The target is a bacterial phospholipase/carboxylesterase/thioesterase domain-containing protein.

Target sequence: MCEGLAGACAQDQVRAGEWTRMRQPRERHMIRFMALTALAIGLGAGAASAQKVADLGFSGMDPKSGKAPKQVVIFFHGYTQRGMAMKPLADTLAKRLPDAAFIFNDGPLTQGDGKSWYVLRGEDPDNTKSAVKKLAVDTVTKASEGLKVPHDKIVVVGFSQGGGVAFDAGSCSAPDVKAVVSLAGILANGDCTKEASGKPAEVLIVHNDGDPTVKADRIQAFQEQLKKDGYESKLETVAGTSHWPAPEGLIKAQDFIVAQLGG

Starting minibinder sequence: METAKERIKKILRERYREIYGGELTDEEAEEMMRSFGGMFFLAMFLYTEEEAKEFVRENREDLEELIESNEVSEEMKEYIRKVLSE

Predicted structure:
Amino acid sequence: MCEGLAGACAQDQVRAGEWTRMRQPRERHMIRFMALTALAIGLGAGAASAQKVADLGFSGMDPKSGKAPKQVVIFFHGYTQRGMAMKPLADTLAKRLPDAAFIFNDGPLTQGDGKSWYVLRGEDPDNTKSAVKKLAVDTVTKASEGLKVPHDKIVVVGFSQGGGVAFDAGSCSAPDVKAVVSLAGILANGDCTKEASGKPAEVLIVHNDGDPTVKADRIQAFQEQLKKDGYESKLETVAGTSHWPAPEGLIKAQDFIVAQLGG
Amino acid sequence: METAKERIKKILRERYREIYGGELTDEEAEEMMRSFGGMFFLAMFLYTEEEAKEFVRENREDLEELIESNEVSEEMKEYIRKVLSE
């Protein structure tokens, strides 16, 4: 299984109860997804249609206000999920941030009935992590340029495996995004130091104390990696017995995002 | 005349509105049912394992039909079978 990042794979095990080890998706799917995204970003030619999420090739929601977006929240789902897993958070945030656009793409790799961002074993895990880091950074860049929203009005949010991807997206962008939120996040191979001229992203980690998948020592390891990369992080631990954040944890994440974006 | 799929989708869409205040299209509700991670799916709506077990027991007949019809992920089928066997 995914023993290098056991938290993400263990979370999938808990969700299934009796899971079957999934083979990593074919590189063909990752290449197709990434090529479409890259082509849309590279031309800057989206002036006429650049203000809508779908026109950039993204999954997500345009601002509830119907106006041009003033903020963007970008989500990265967990292992074997889909972008739709993050829509509930987008819906709750949309009520408080009516001028925000929300992006919740599928990961590039097919994994069972869902998607993932990178694989932990098998088909060259190091290459998939490097490829997803670039994809994550390119997603922030494309969103910022296409929706005309500066990095300091962007927040990235990730669940589990997606937490590490969100950190890479926010910290490897130049400049950093406003903030990164990790919901029960796991270790990522972030190696981008903060830009010399930019303010580091604010980092929040939310964790259920009874999380059966990602235990406290895994959260501490994630915080240690963030500190090695020049980031301090705030940890909000709440009561809960699932891997998905308990309601109090979701409220704390929502409040943090709204505070960071001025809503 | 409603199928088990239609009844469960209706419950899902009602629960989603209650918790998150948004709407799921018919296609979005179906995608959530087919997605991997039955425990993750239930945790999004029910937050505790006991609530998830109660949901399965209260909807036993419809869920038994769904797991025979391939309308839910294999991991959701495994979870449903486990709870109903307890």

Every structure and binding effect described here is computed rather than measured.

## Leu46 and Ser85

Is predicted binding worse or better when the binder takes two swaps, leucine 46 to glutamine and serine 85 to glutamate?

Result: Better, so this variant becomes the reference, the design to build on and compare against. Leu46, in a loop, has no stable target contact, whereas Gln46 rests against the target's Pro247. Position 85, in helix 5, has no lasting contact either way. The new packing may help, but neither swap is tested alone.

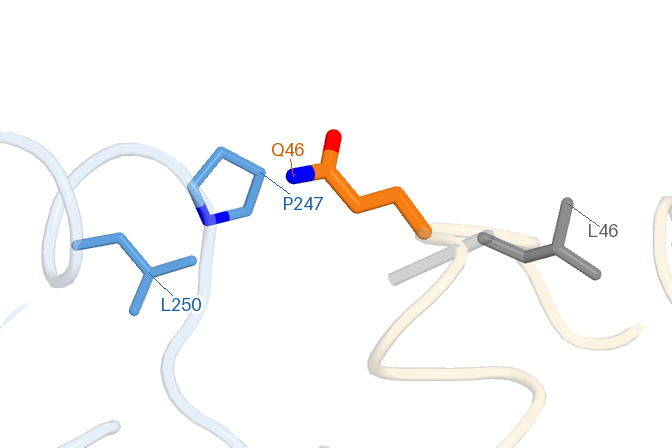
Leucine 46 to glutamine, with the old side chain gray, the new one orange, and the target's Pro247 and Leu250 blue. Only one of the repeated predictions is pictured each time, with dashes for its possible hydrogen bonds; the text goes by what most predictions agree on, which may be fewer bonds.

## Leu24

Does changing the binder's leucine 24 to histidine leave predicted binding intact?

Result: No, it impairs it severely. In the reference, this loop leucine lies against the target's Lys87, while the variant has no reliable bound position. Leucine probably suits the hydrocarbon stem of lysine better than a polar ring does.

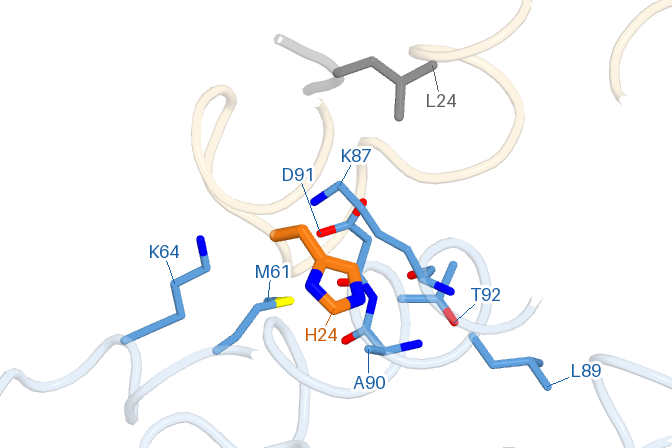
Leucine 24 to histidine, overlaid on the reference pose, with target residues including Lys87, Ala90 and Asp91.

## Tyr16 and Gly22

Would tyrosine 16 to phenylalanine, together with glycine 22 to aspartate, strengthen the binder's grip?

Result: No, the predicted grip is far weaker. Tyr16, in helix 1, packs against the target's Pro88 and Asp91, and hydrogen-bonds to Asp91 and the Lys87 backbone. The binder's loop residue Gly22 grazes that same aspartate. The variant cannot be placed with confidence. Losing the hydroxyl could be responsible, as could adding a negative charge beside Asp91.

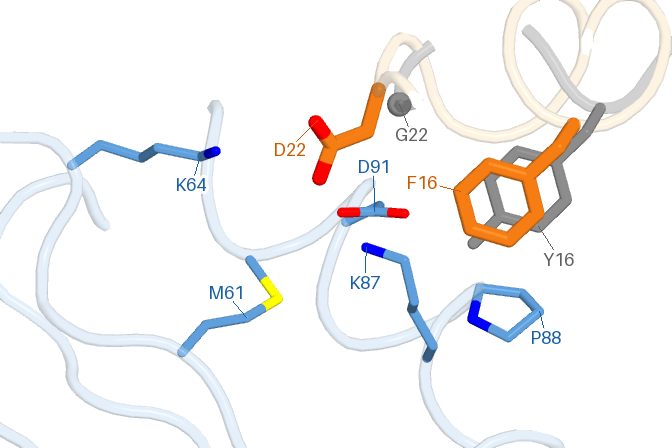
Tyrosine 16 to phenylalanine and glycine 22 to aspartate, overlaid on the reference pose near the target's Lys87, Pro88 and Asp91.

## Arg17

How does swapping the binder's arginine 17 to lysine alter the interaction?

Result: The computed interaction is essentially unaltered, and the reference keeps arginine. Neither side chain at this helix 1 position engages the target steadily, and both are positive, which probably explains the tolerance.

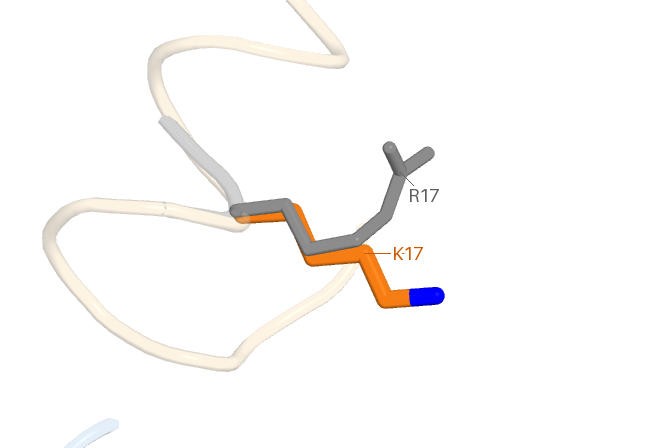
Arginine 17 to lysine, with no target residue near enough to draw.

## Tyr16 and Phe36

Is binding worse or better with tyrosine 16 to tryptophan and phenylalanine 36 to glutamate in the binder?

Result: Far worse, by prediction. In the reference, the loop residue Phe36 nestles against the target's Gln81, Met84 and Ala85; the variant yields no trustworthy complex. Glutamate would bring charge into a largely nonpolar contact, while tryptophan is bulkier than Tyr16 and lacks its hydroxyl. Either swap, or both, could do the damage.

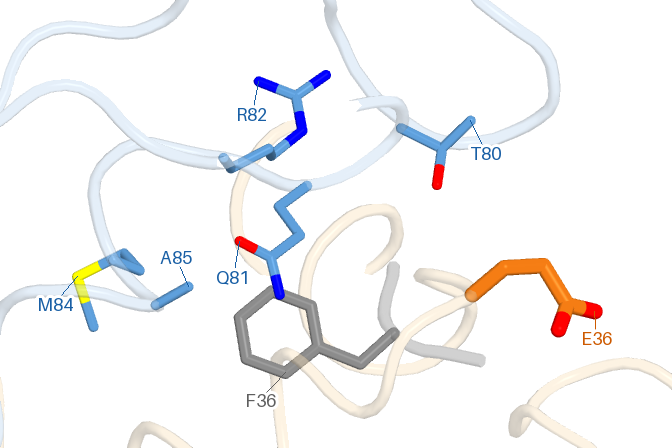
Phenylalanine 36 to glutamate, with the target's Thr80, Gln81, Arg82, Met84 and Ala85.

## Met32 and Glu74

Does binding stay intact when the binder changes methionine 32 to lysine and glutamate 74 to aspartate?

Result: No, modelled binding is badly impaired. Met32, in helix 2, meets the target's Met84, and Glu74, in helix 5, makes a backbone hydrogen bond to the target's Asp113. After the swaps, the binder's placement is uncertain. Aspartate could in principle keep a backbone bond, so charging the greasy methionine contact is the likelier cause, though this is not isolated.

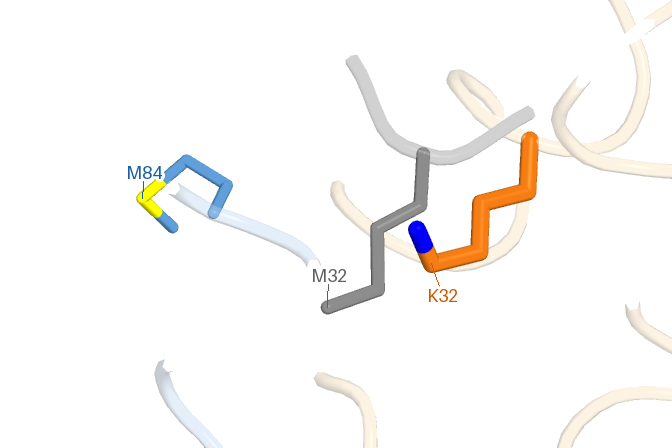
Methionine 32 to lysine, beside the target's Met84.

## Arg34

Would arginine 34 to tyrosine tighten the binder's hold on the target?

Result: No, it weakens the predicted hold. Arg34, in helix 2, only brushes the target's Asp113, and tyrosine finds no regular partner. The binder also shifts, and its Phe40 loses contact with the target's Ala85. Arginine's charge may help orient the binder, but such a faint contact explains little.

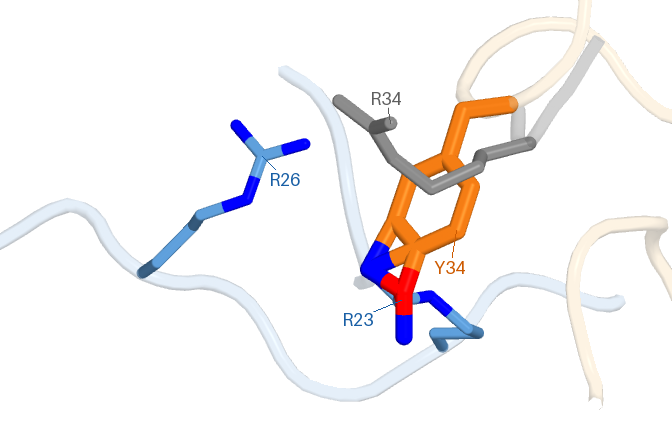
Arginine 34 to tyrosine, with the earlier binder overlaid on the new pose near the target's Arg23 and Arg26.

## Glu28

What does swapping the binder's glutamate 28 to leucine do to the interaction?

Result: The predicted interaction is greatly diminished. Glu28, in helix 2, sits against the target's Met84 and Lys87, and no convincing arrangement emerges with leucine. Although leucine might suit methionine, it gives up a negative charge that plausibly complements the lysine.

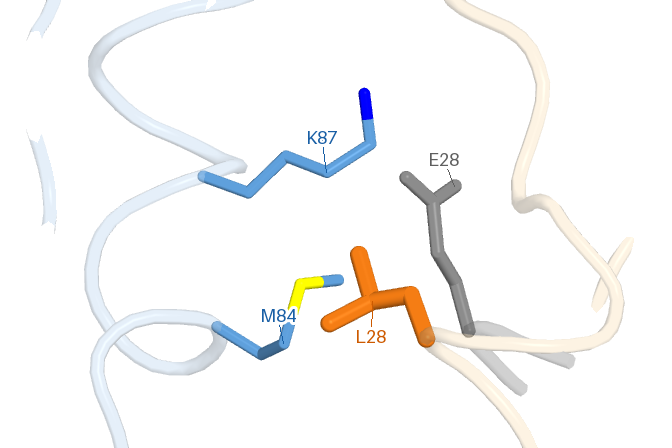
Glutamate 28 to leucine, overlaid on the reference pose beside the target's Met84 and Lys87.

## Gly21

Does the binder fare worse or better with glycine 21 to methionine?

Result: Its computed binding is much worse. Gly21 lies in a loop, lightly touching the target's Lys95, and the methionine variant has no dependable docking position. The loop may need glycine's unusual backbone freedom, or there may be no room for a long side chain.

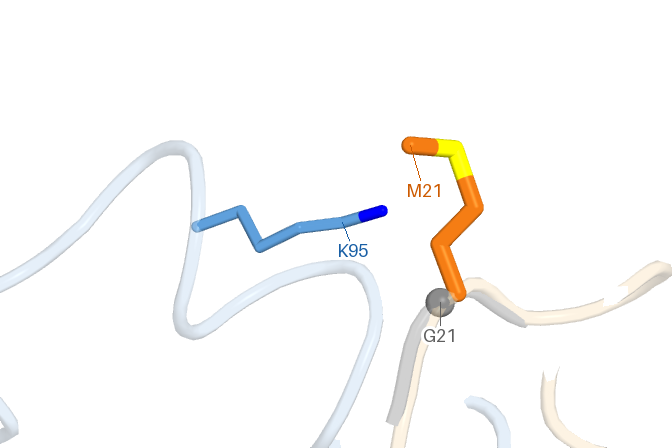
Glycine 21 to methionine, overlaid on the reference pose near the target's Lys95.

## Tyr20

Does changing the binder's tyrosine 20 to phenylalanine leave binding intact?

Result: Yes, predicted binding is essentially untouched, though the reference keeps tyrosine. Either ring at this helix 1 position covers the target's Pro88 and Thr92, so the hydroxyl appears dispensable. The binder's Phe40 again loses the target's Ala85, suggesting that this loss alone does not explain the setback at position 34.

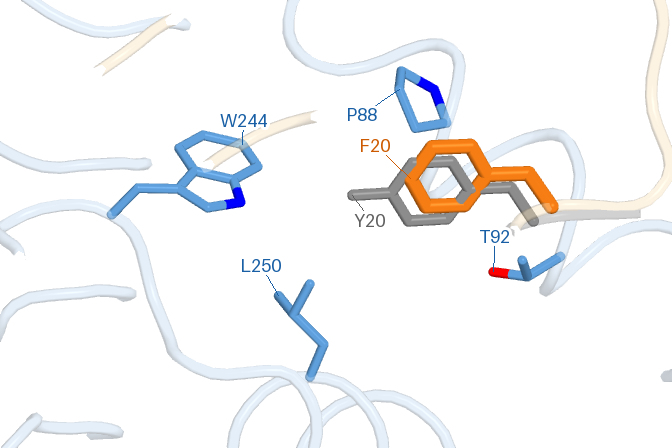
Tyrosine 20 to phenylalanine, with the target's Pro88, Thr92, Trp244 and Leu250.

## Tyr20 again

Would tyrosine 20 to glutamine strengthen how the binder grips the target?

Result: No, the modelled grip weakens sharply. Where tyrosine leans on the target's Pro88 and Thr92, glutamine gives no credible bound structure. Since phenylalanine is tolerated, the broad nonpolar ring is probably what this patch needs.

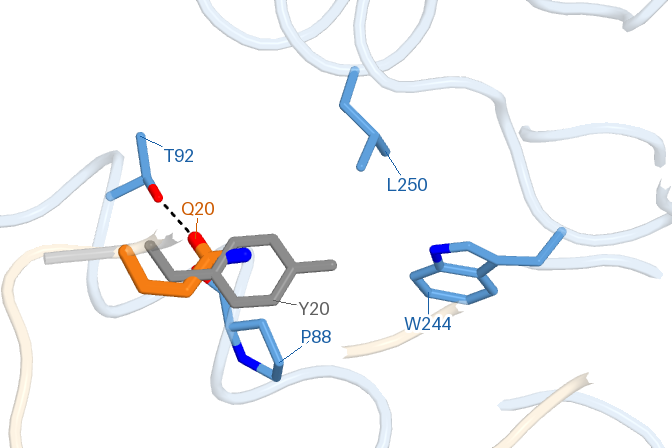
Tyrosine 20 to glutamine, with the target's Pro88, Thr92, Trp244 and Leu250.

## Ala29

How does the interaction respond to alanine 29 to methionine in the binder?

Result: The predicted interaction is enhanced, and this variant becomes the reference. Neither residue at this helix 2 position holds a target contact, and the binder's Tyr16 even loses its hydrogen bond to the target's Lys87 backbone. The contacts do not explain the gain.

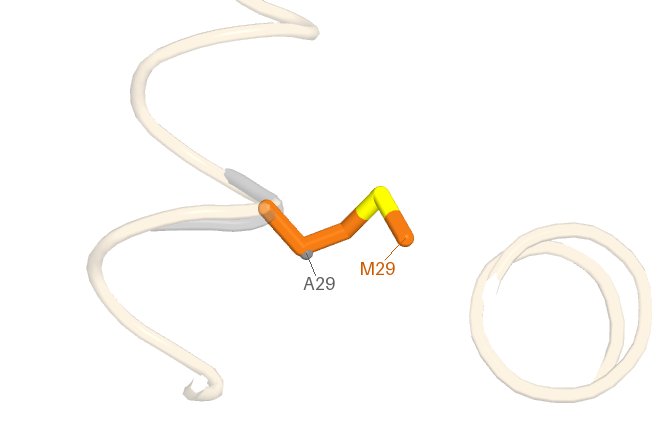
Alanine 29 to methionine, with no target residue close enough to show.

## Phe36

Is binding worse or better on swapping the binder's phenylalanine 36 to tyrosine?

Result: It is predicted to be far worse. In the current reference, Phe36 packs against the target's Gln81, Arg82, Met84 and Ala85. Tyrosine keeps Gln81 and Ala85 and hydrogen-bonds to the backbones of Arg82 and Ala85, but loses the packing against Arg82 and Met84. The added bonds apparently cannot repay the loss of a snug fit.

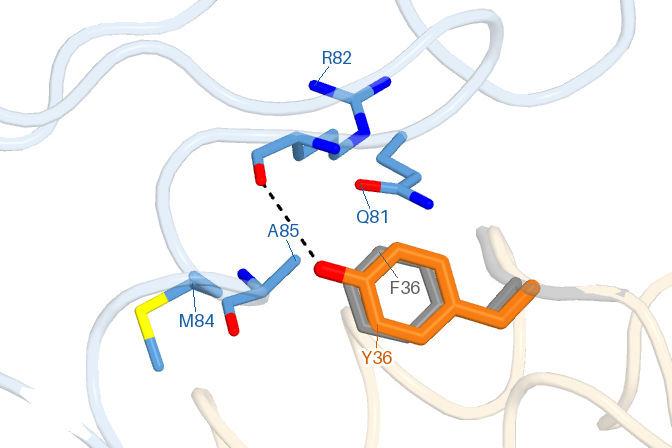
Phenylalanine 36 to tyrosine, with the target's Gln81, Arg82, Met84 and Ala85.

## Glu75

Does swapping the binder's glutamate 75 to aspartate preserve binding?

Result: Yes, and predicted binding improves, making this the new reference. Glu75, in helix 5, has no persistent contact, while the shorter aspartate just reaches the target's Asp113. Elsewhere, the binder's Glu31 stops packing against the target's Met84. Neither that loss nor a glancing touch between like charges accounts for the improvement.

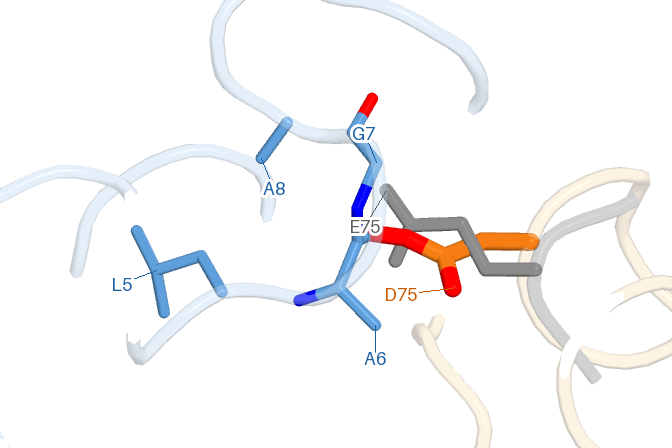
Glutamate 75 to aspartate, with the target's Leu5, Ala6, Gly7 and Ala8.

## Ala43

Would alanine 43 to aspartate give the binder a firmer grip?

Result: No, computed binding stays roughly where it was, and the swap is not kept. Ala43, in helix 3, skims the target's Ser242 and Trp244, whereas aspartate settles against Ser242. That polar neighbour may accommodate the charge without rewarding it.

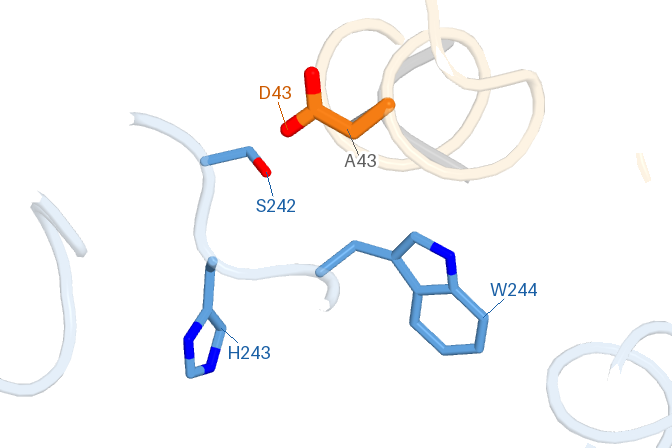
Alanine 43 to aspartate, with the target's Ser242, His243 and Trp244.

## The design and its lessons

The best design carries leucine 46 to glutamine, serine 85 to glutamate, alanine 29 to methionine and glutamate 75 to aspartate. It is predicted to bind far better than the starting design, through a confidently modelled interface.

Final sequence: METAKERIKKILRERYREIYGGELTDEEMEEMMRSFGGMFFLAMFQYTEEEAKEFVRENREDLEELIESNEVSEDMKEYIRKVLEE

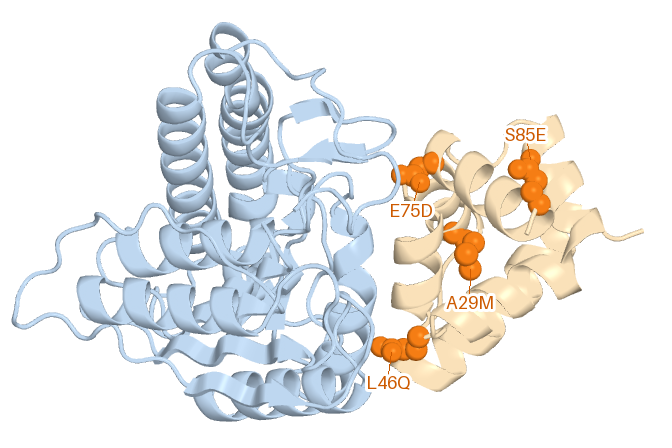
The whole final complex, with the target pale blue, the binder pale orange, and side chains that differ from the start as orange spheres.

The predictions favor aromatic and nonpolar binder residues along the target's helical stretch from Met84 to Thr92. Position 20 wants an aromatic ring over the target's Pro88, and position 36 prefers phenylalanine, with even an added hydroxyl proving costly. Tyr16, bonded to the target's Asp91, and Met32, against its Met84, look worth keeping, although both are changed only in paired swaps. The binder's Phe40 and Met44 extend the packing to the target's Trp244 but go untested.

Around this core, the predictions favor the binder's Leu24 and Glu28 beside the target's Lys87, glycine at 21 and arginine at 34. They also support keeping Gln46, which ends up against the target's Pro247 and hydrogen-bonded to its Pro245 backbone, along with the accompanying Glu85, and Met29 and Asp75, whose benefits remain unexplained. They argue against adding polarity to snug nonpolar contacts, putting bulk at binder position 21, or trading the charge at position 28 for a greasy side chain.